# Reviewing a minibinder against CheW

An isoleucine near the N terminus of the target, the chemotaxis protein CheW from Eubacteriales, sits surrounded by hydrophobic side chains of the starting 83-residue minibinder. Its strand pairs with the binder's first and second strands, while the third and fourth cover a neighbouring, largely hydrophobic patch.

Target sequence: MGSSINDVNILIDNTSPEEIENKYLTFFCDEQLFGISIAHVVQIVGMQKITAIPESPDYMKGIINLRGNIIPVIDTRVRLKKHQITYDERTCIIISTIGDLTTGLIVDGVDEVINVEKGVIIPTPKSATDTANQYVSGVVTLGNKTILIMDIQKMFTKSEIEQISQ

Starting binder: GRRYEIKPSGRSVVTIRIRWSKKVDPDKIIEAVEEVLEKNGQIVIESKRLSKYSVKILVFQRKPIDPKLAEKLLEVTEEILNQ

Here is the predicted structure of the unmutated complex.
């Protein structure tokens, strides 16, 4: 009986928290590049059927059912008071966490994962007047790219967070 | 049996560990595997040689890695080993 000299084994497993420290997923919203810590990101999915929530703000598009989990989703463009576009094949939903809660951000498209050391991020002033600045915790420049580091908790109101925590 | 295992993951970032038994340049394995992953819509975060017979690749899953993709990774790895 011949022996295998090309025993190949592939294991796809969880990544340790240390390996994703300082890593950020970049994505587009109205040609602006944003970053979110991948420690907060659960997955990226394509557009799903969204069930609208009556009397919700225009940025709260509704809920999706992802493998039995009911997840509220917001439109990032509308939340940032940007011009809304028709969703296309690049449009996706970044499924993220706030503590133990799962939420979704509809974005124009995802870009890449970058490594950003904490000392490189320039904090944004609290008094900044740009609408986008209220959702941003800092700014980083990598090469010719300017990336706005998004604070996902600021994308949802305290009332919305309390409702989701139920 | 199967020569790959996909453990359930609660997060998009996964670690792909590939081990083999024939001496080859691990960078050839990395290059081929990265190409397959990227052509299948995944984002490669980083790749490392663990030994002369193993590599580790961190991947951000834009879509869940399924058995079909795992088999493609096996195939491309075996092709490198058989050169």
């Amino acid at each position: 009986m011949g022996s295998s000299i090309n025993d190949v084994n592939i294991l796809i497993d969880n990544t340790s928290p240390e390996e994703i420290e300082n890593k950020y997923l970049t994505f587009f919203c109205d040609e602006q590049l944003f970053g979110i810590s991948i420690a907060h990101v659960v997955q990226i999915v394509g557009m799903q059927k969204i069930t609208a929530i009556p009397e919700s703000p225009d940025y709260m598009k509704g809920i999706i059912n992802l493998r039995g989990n009911i997840i509220p989703v917001i439109d990032t463009r509308v939340r940032l008071k940007k011009h809304q576009i028709t969703y296309d094949e690049r449009t996706c939903i970044i499924i993220s966490t706030i503590g133990d809660l799962t939420t979704g951000l509809i974005v124009d498209g995802v870009d890449e994962v970058i490594n950003v050391e904490k000392g490189v991020i320039i904090p944004t002033p609290k008094s900044a007047t740009d609408t986008a600045n209220q959702y941003v915790s800092g700014v980083v420049t990598l090469g010719n790219k300017t990336i706005l580091i998004m604070d996902i908790q600021k994308m949802f109101t305290k009332s919305e967070i309390e409702q989701i925590s139920q | 049996g199967r020569r790959y295992e996909i453990k359930p993951s609660g997060r998009s970032v996964v670690t792909i560990r590939i081990r083999w038994s024939k001496k080859v340049d691990p960078d050839k394995i990395i290059e081929a595997v990265e190409e397959v992953l990227e052509k299948n819509g995944q984002i490669v975060i980083e790749s490392k040689r663990l030994s002369k017979y193993s590599v580790k690749i961190l991947v951000f899953q834009r879509k869940p890695i399924d058995p079909k993709l795992a088999e493609k990774l096996l195939e491309v790895t075996e092709e490198i080993l058989n050169q």

All structures and binding effects here come from computation, not measurement. Each candidate applies swaps to the working design, the best binder so far, and is compared with it.

## The strand pairing and its flanks

Should Ser12Leu and Leu74Thr be made, recognition of the target is predicted to continue essentially unaltered. In the binder's loop, Leu12 trades hydrogen bonds to the backbone of target Val42 and Gln43 for packing against both and Val41. On the second helix, the smaller Thr74 only grazes target Val8 and Ile10. Gains and losses may cancel, and neither swap is kept.

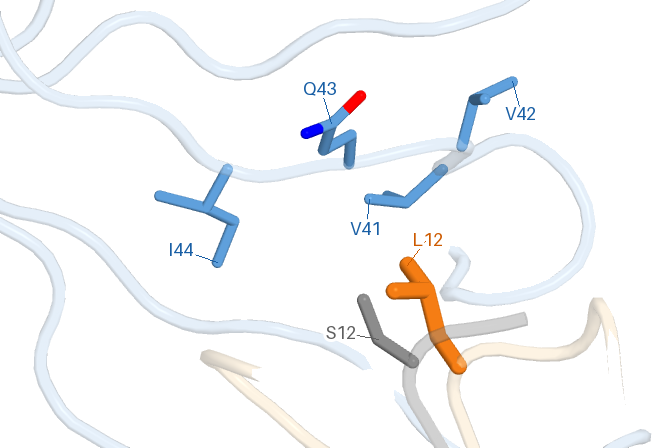
Ser12Leu, with the old side chain gray, the new one orange, and target Val41, Val42, Gln43 and Ile44 blue. These views use one predicted model apiece and draw its polar contacts as dashes; only those that persist from model to model count as bonds in the text.

Glu5Gln with Leu81Glu — predicted call: no real difference. First-strand Gln5 preserves the backbone bonds to target Ile10 and Ile12, which need no side-chain charge. Helical Glu81 largely gives up leucine's contact with target Asn6. The working design stands.

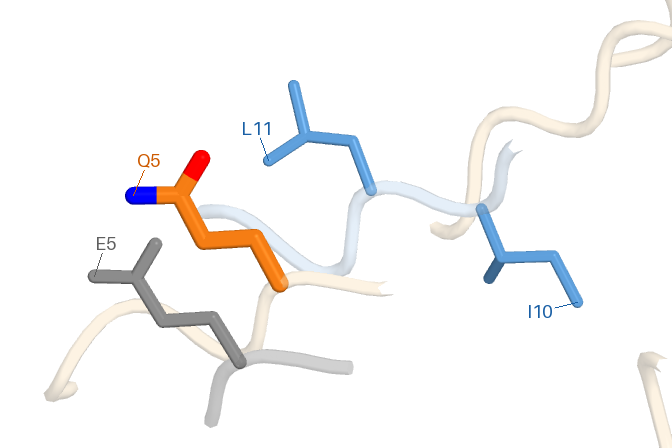
Glu5Gln beside target Ile10 and Leu11.

The pair Arg19Lys and Ile45Phe appears beneficial to predicted binding. Second-strand Lys19 keeps its backbone pairing with target Asn9 but loses arginine's additional hydrogen bond. Third-strand Phe45 lies against target Lys23 and Val113, as isoleucine does, and binder Thr15 gains a hydrogen bond to target Glu19. Neither swap can be credited alone, and both enter the working design.

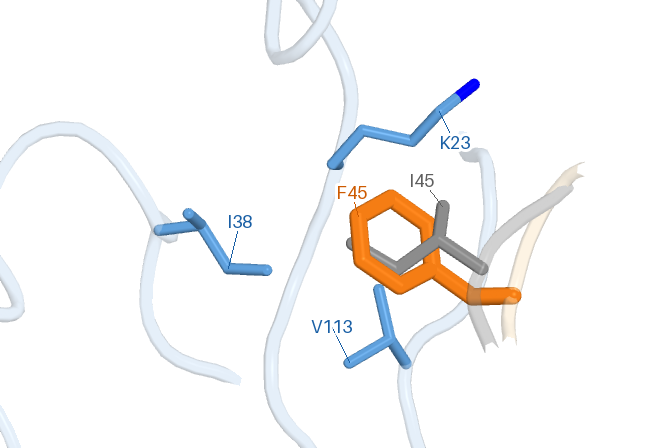
Ile45Phe among target Lys23, Ile38 and Val113.

Should Glu46Leu and Ala70Glu be made, recognition is expected to deteriorate sharply. No reliable pose emerges. Leucine cannot form Glu46's salt bridge to target Lys23, and Glu70 puts a charge where alanine brushes target Ile10, so either could be responsible. Both are dropped.

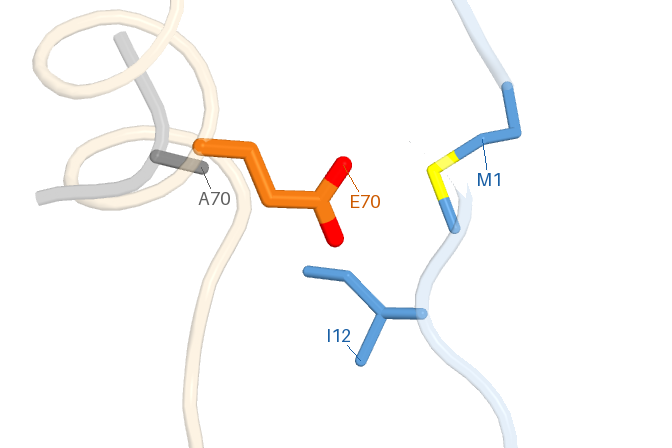
Ala70Glu with target Met1 and Ile12.

Arg17Tyr with Leu58His — predicted call: worse. Second-strand Tyr17 keeps its backbone pairing with target Leu11 and adds packing there. On the fourth strand, His58 retains leucine's contact with target Glu19 but not with target Thr15, and the binder's own Thr15 loses its bond to that glutamate. These losses may outweigh the added packing, and neither swap stays.

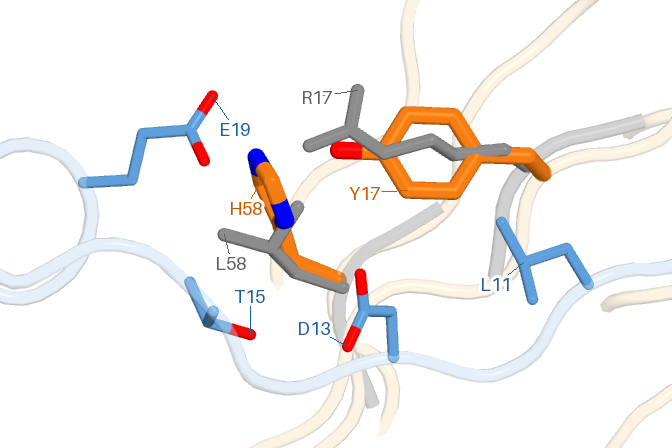
Arg17Tyr and Leu58His with target Leu11, Asp13, Thr15 and Glu19.

Combining Ile6Val and Leu73Lys appears strongly detrimental to modelled binding. Val6 still meets target Ile12, position 73 shifts its glancing contact from target Ile10 to Ile12, and binder Thr77 leaves target Val8. Such small changes hardly explain the drop, though a shorter side chain and a new charge could disturb the hydrophobic enclosure of the target strand. The pair is set aside.

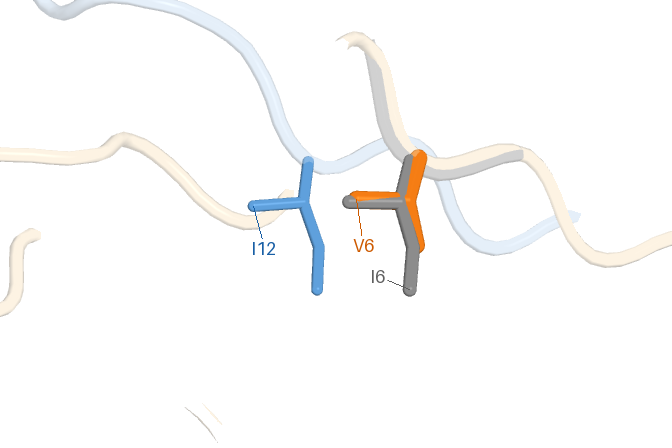
Ile6Val beside target Ile12.

## The hydrophobic patch and adjoining loops

Should Arg17Ile and Arg62Met be made, recognition is predicted to improve. Ile17 retains the backbone pairing with target Leu11, and its branched side chain generally suits a strand. In a loop, Met62 settles against target Val110, which arginine only skims. Either effect may help, and both swaps are carried forward despite the loss of binder Thr15's bond to target Glu19.

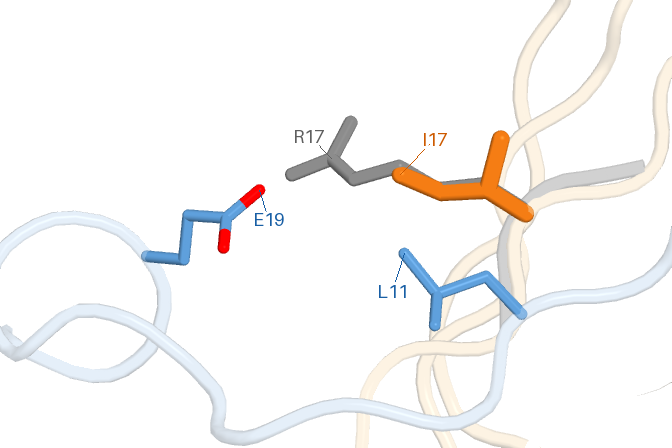
Arg17Ile with target Leu11 and Glu19.

Phe45Leu with Phe60Tyr — predicted call: far worse. The binder can no longer be placed with confidence. In the working design, fourth-strand Phe60 nestles among target Leu25, Ile38, Val41, Ile44 and Val113, where burying a hydroxyl would plausibly be costly. Leucine's effect beside target Lys23 and Val113 cannot be separated out, and both phenylalanines remain.

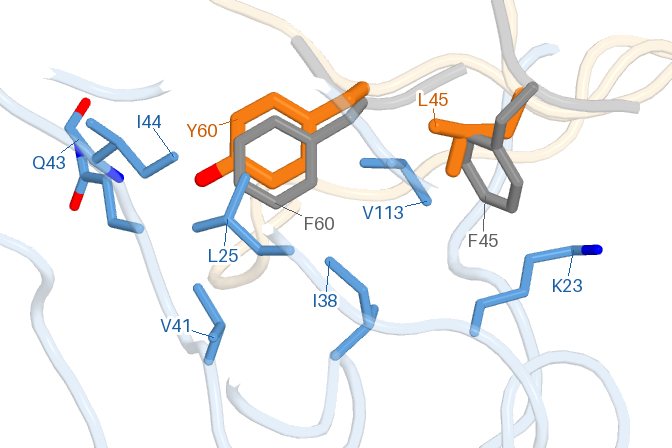
Phe60Tyr and Phe45Leu with target Lys23, Leu25, Ile38, Val41, Ile44 and Val113.

Together, Gly10Thr and Ser12Pro appear beneficial to computed binding. Pro12 rests against target Val41 and Val42, replacing serine's backbone bond to Val42 and contact with Gln43. Thr10, like glycine, makes only light contact, while binder Pro8 gains a backbone hydrogen bond to target Asn14. A stiffer loop may be the reason, and both swaps join the working design.

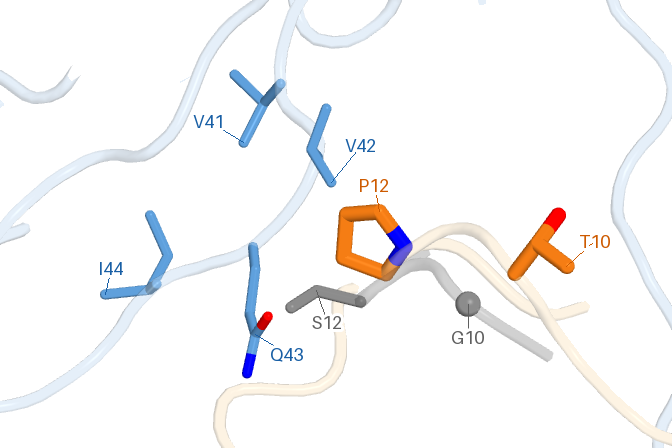
Ser12Pro and Gly10Thr near target Val41, Val42, Gln43 and Ile44.

Should Ile43Met and Phe45Ile be made, predicted recognition stays about level. Third-strand Met43 exchanges target Val113 for Leu25 while keeping Glu112, and Ile45 still covers target Lys23 and Val113. The new contact may offset binder Phe60's withdrawal from target Leu25. Neither swap is adopted.

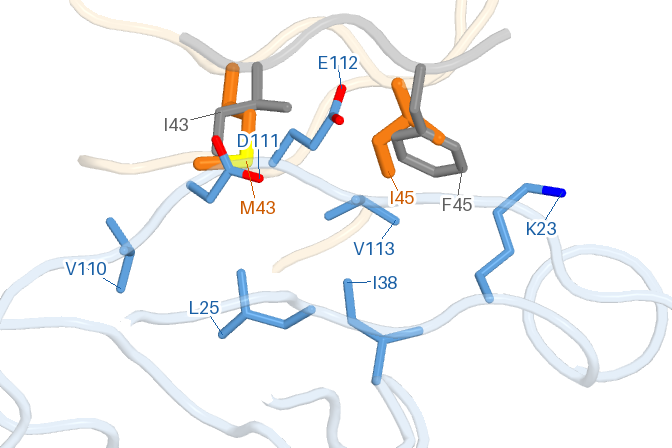
Ile43Met and Phe45Ile with target Lys23, Leu25, Glu112 and Val113.

Lys19Glu with Phe45Tyr — predicted call: worse. Glu19 keeps the backbone bond to target Asn9, and Tyr45 keeps the packing against target Lys23 and Val113. The contacts leave the decline unexplained, although the hydroxyl may be poorly accommodated. The working design is unchanged.

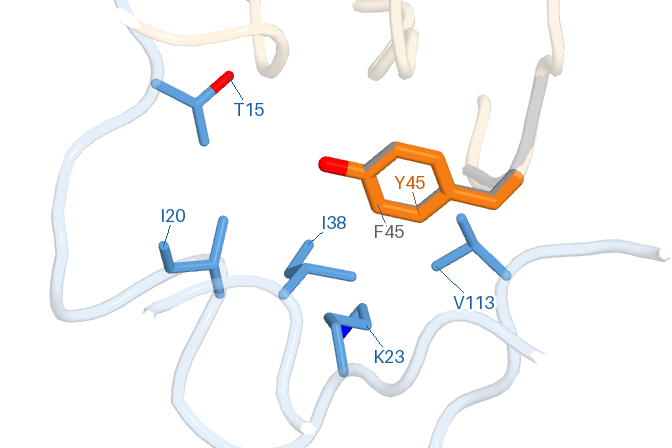
Phe45Tyr among target Thr15, Ile20, Lys23, Ile38 and Val113.

## The first strand's backbone

The pair Arg3Tyr and Glu5Pro appears detrimental to predicted binding. Both positions lose their backbone bonds to target Ile10, and binder positions 5 and 7 lose theirs to target Ile12. Proline lacks an amide hydrogen and is the likelier cause of this unzipping, though it is not tested alone. Both swaps are discarded.

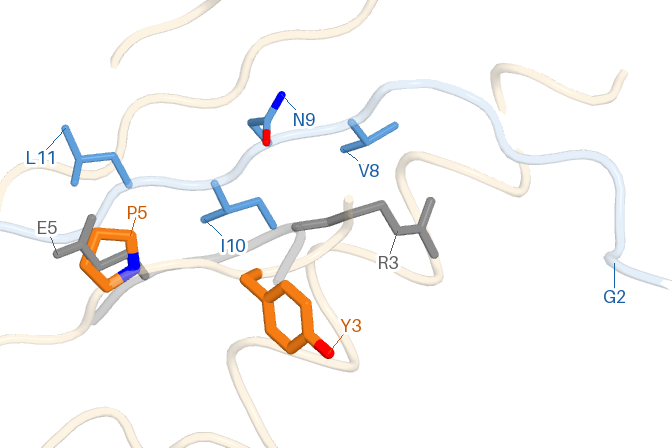
Arg3Tyr and Glu5Pro along target Val8, Asn9, Ile10 and Leu11.

## The sheet face and second helix

Should Phe60Ala and Glu78Gln be made, recognition is expected to deteriorate severely. There is no dependable pose to inspect. Helical Glu78 scarcely reaches target Val8, so removing the Phe60 ring from the hydrophobic patch is the more plausible cause. Neither swap is retained.

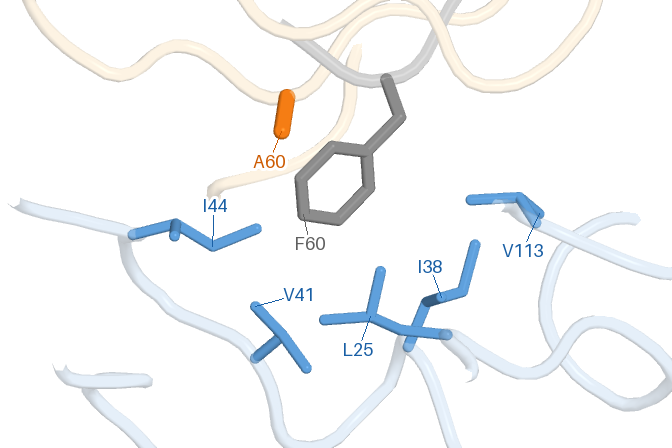
Phe60Ala with target Leu25, Ile38, Val41, Ile44 and Val113.

Ile43Leu with Met62Ile — predicted call: worse. Leu43 loosens the packing against target Glu112 and Val113, while Ile62 loses target Val110 and only brushes Ile44. Both side chains remain hydrophobic, which suggests that shape and reach also matter. Ile43 and Met62 stay.

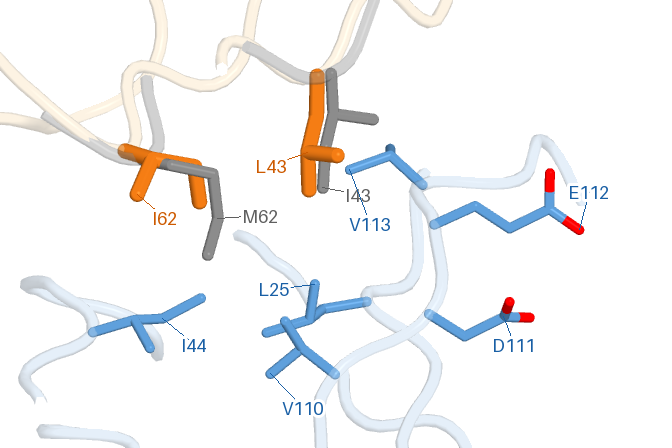
Ile43Leu and Met62Ile with target Leu25, Ile44, Val110, Glu112 and Val113.

Combining Lys19Glu and Leu81Ile appears inconsequential for modelled binding. The backbone bond to target Asn9 survives the charge reversal, and position 81 shifts from target Asn6 to Asp7. Neither swap is kept, but the tolerance of Glu19 points toward tyrosine as the liability in the Phe45Tyr candidate.

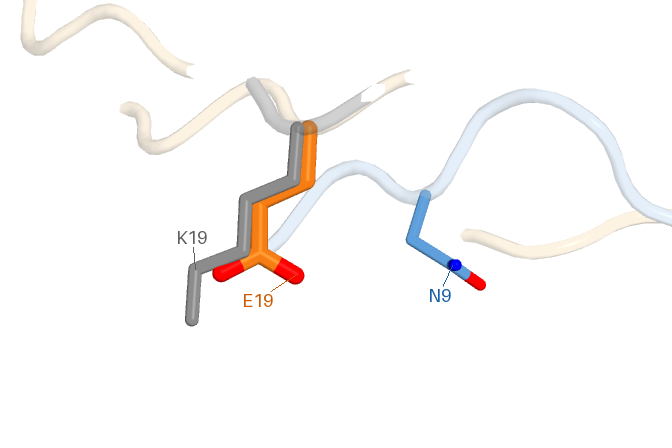
Lys19Glu beside target Asn9.

Should Arg2Glu and Phe45Ala be made, recognition is predicted to continue much as before. Position 2 has no lasting target contact either way. Ala45 keeps target Val113 but releases Lys23, against which binder Glu46 now packs, perhaps compensating. The ring seems dispensable here, though the working design keeps it.

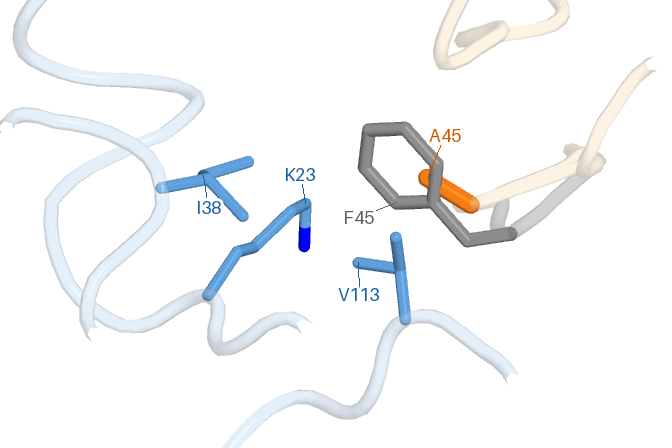
Phe45Ala with target Lys23, Ile38 and Val113.

Phe45Ile with Leu58His — predicted call: far worse. Ile45 holds target Lys23 and Val113, but His58 meets target Glu19 instead of Thr15, and binder Ser21 and Phe60 lose contacts with target Asp7 and Leu25, respectively. Since Ile45 is tolerated elsewhere and both His58 candidates decline, the more polar histidine is the main suspect. The pair is rejected.

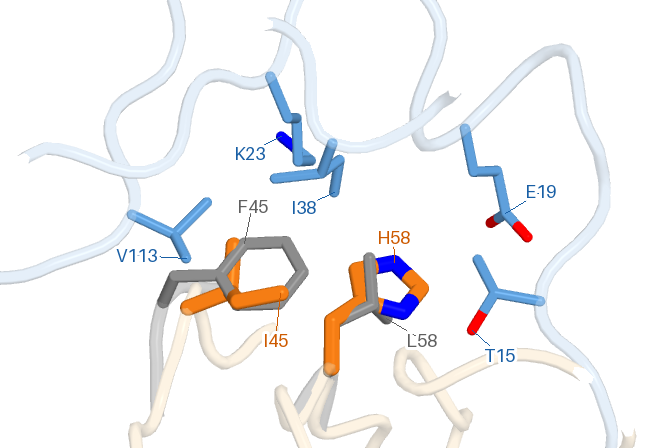
Phe45Ile and Leu58His with target Thr15, Glu19, Lys23, Ile38 and Val113.

## The whole interface

The best design overall carries Gly10Thr, Ser12Pro, Arg17Ile, Arg19Lys, Ile45Phe and Arg62Met. Its predicted binding is far better than the starting binder's, and its interface is modelled with confidence.

Final binder: GRRYEIKPSTRPVVTIIIKWSKKVDPDKIIEAVEEVLEKNGQIVFESKRLSKYSVKILVFQMKPIDPKLAEKLLEVTEEILNQ

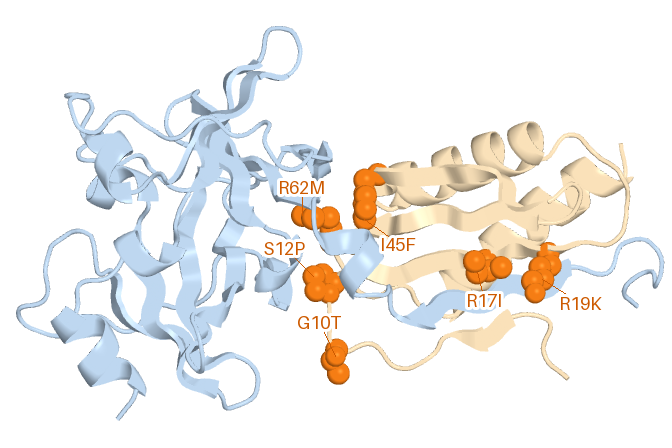
The final complex, with the target pale blue, the binder pale orange, and side chains that differ from the start as orange spheres.

The predictions favor a binder that pairs with both edges of CheW's N-terminal strand, through the backbone of binder positions 3, 5 and 7 on one side and 15, 17 and 19 on the other. Binder Tyr4, Ile6, Val14, Ile16 and Ile18 supply hydrophobic cover for target Ile10 and Ile12. Over the neighbouring patch, the favored binder has phenylalanine at 60, leucine at 58, isoleucine or methionine at 43, and glutamate at 46 facing target Lys23. Ile17 with Met62, and Thr10 with Pro12, are supported as pairs. Binder position 45 accepts phenylalanine, isoleucine or alanine, and position 19 accepts either charge.

With the caution that every swap is tested alongside another, the predictions argue against proline in the binder's first strand, shrinking Phe60, tyrosine at 45 or 60, histidine at 58, and Leu43 with Ile62. They also disfavor trimming Ile6 or removing the Glu46 salt bridge while adding charge to the helix face beside the target strand.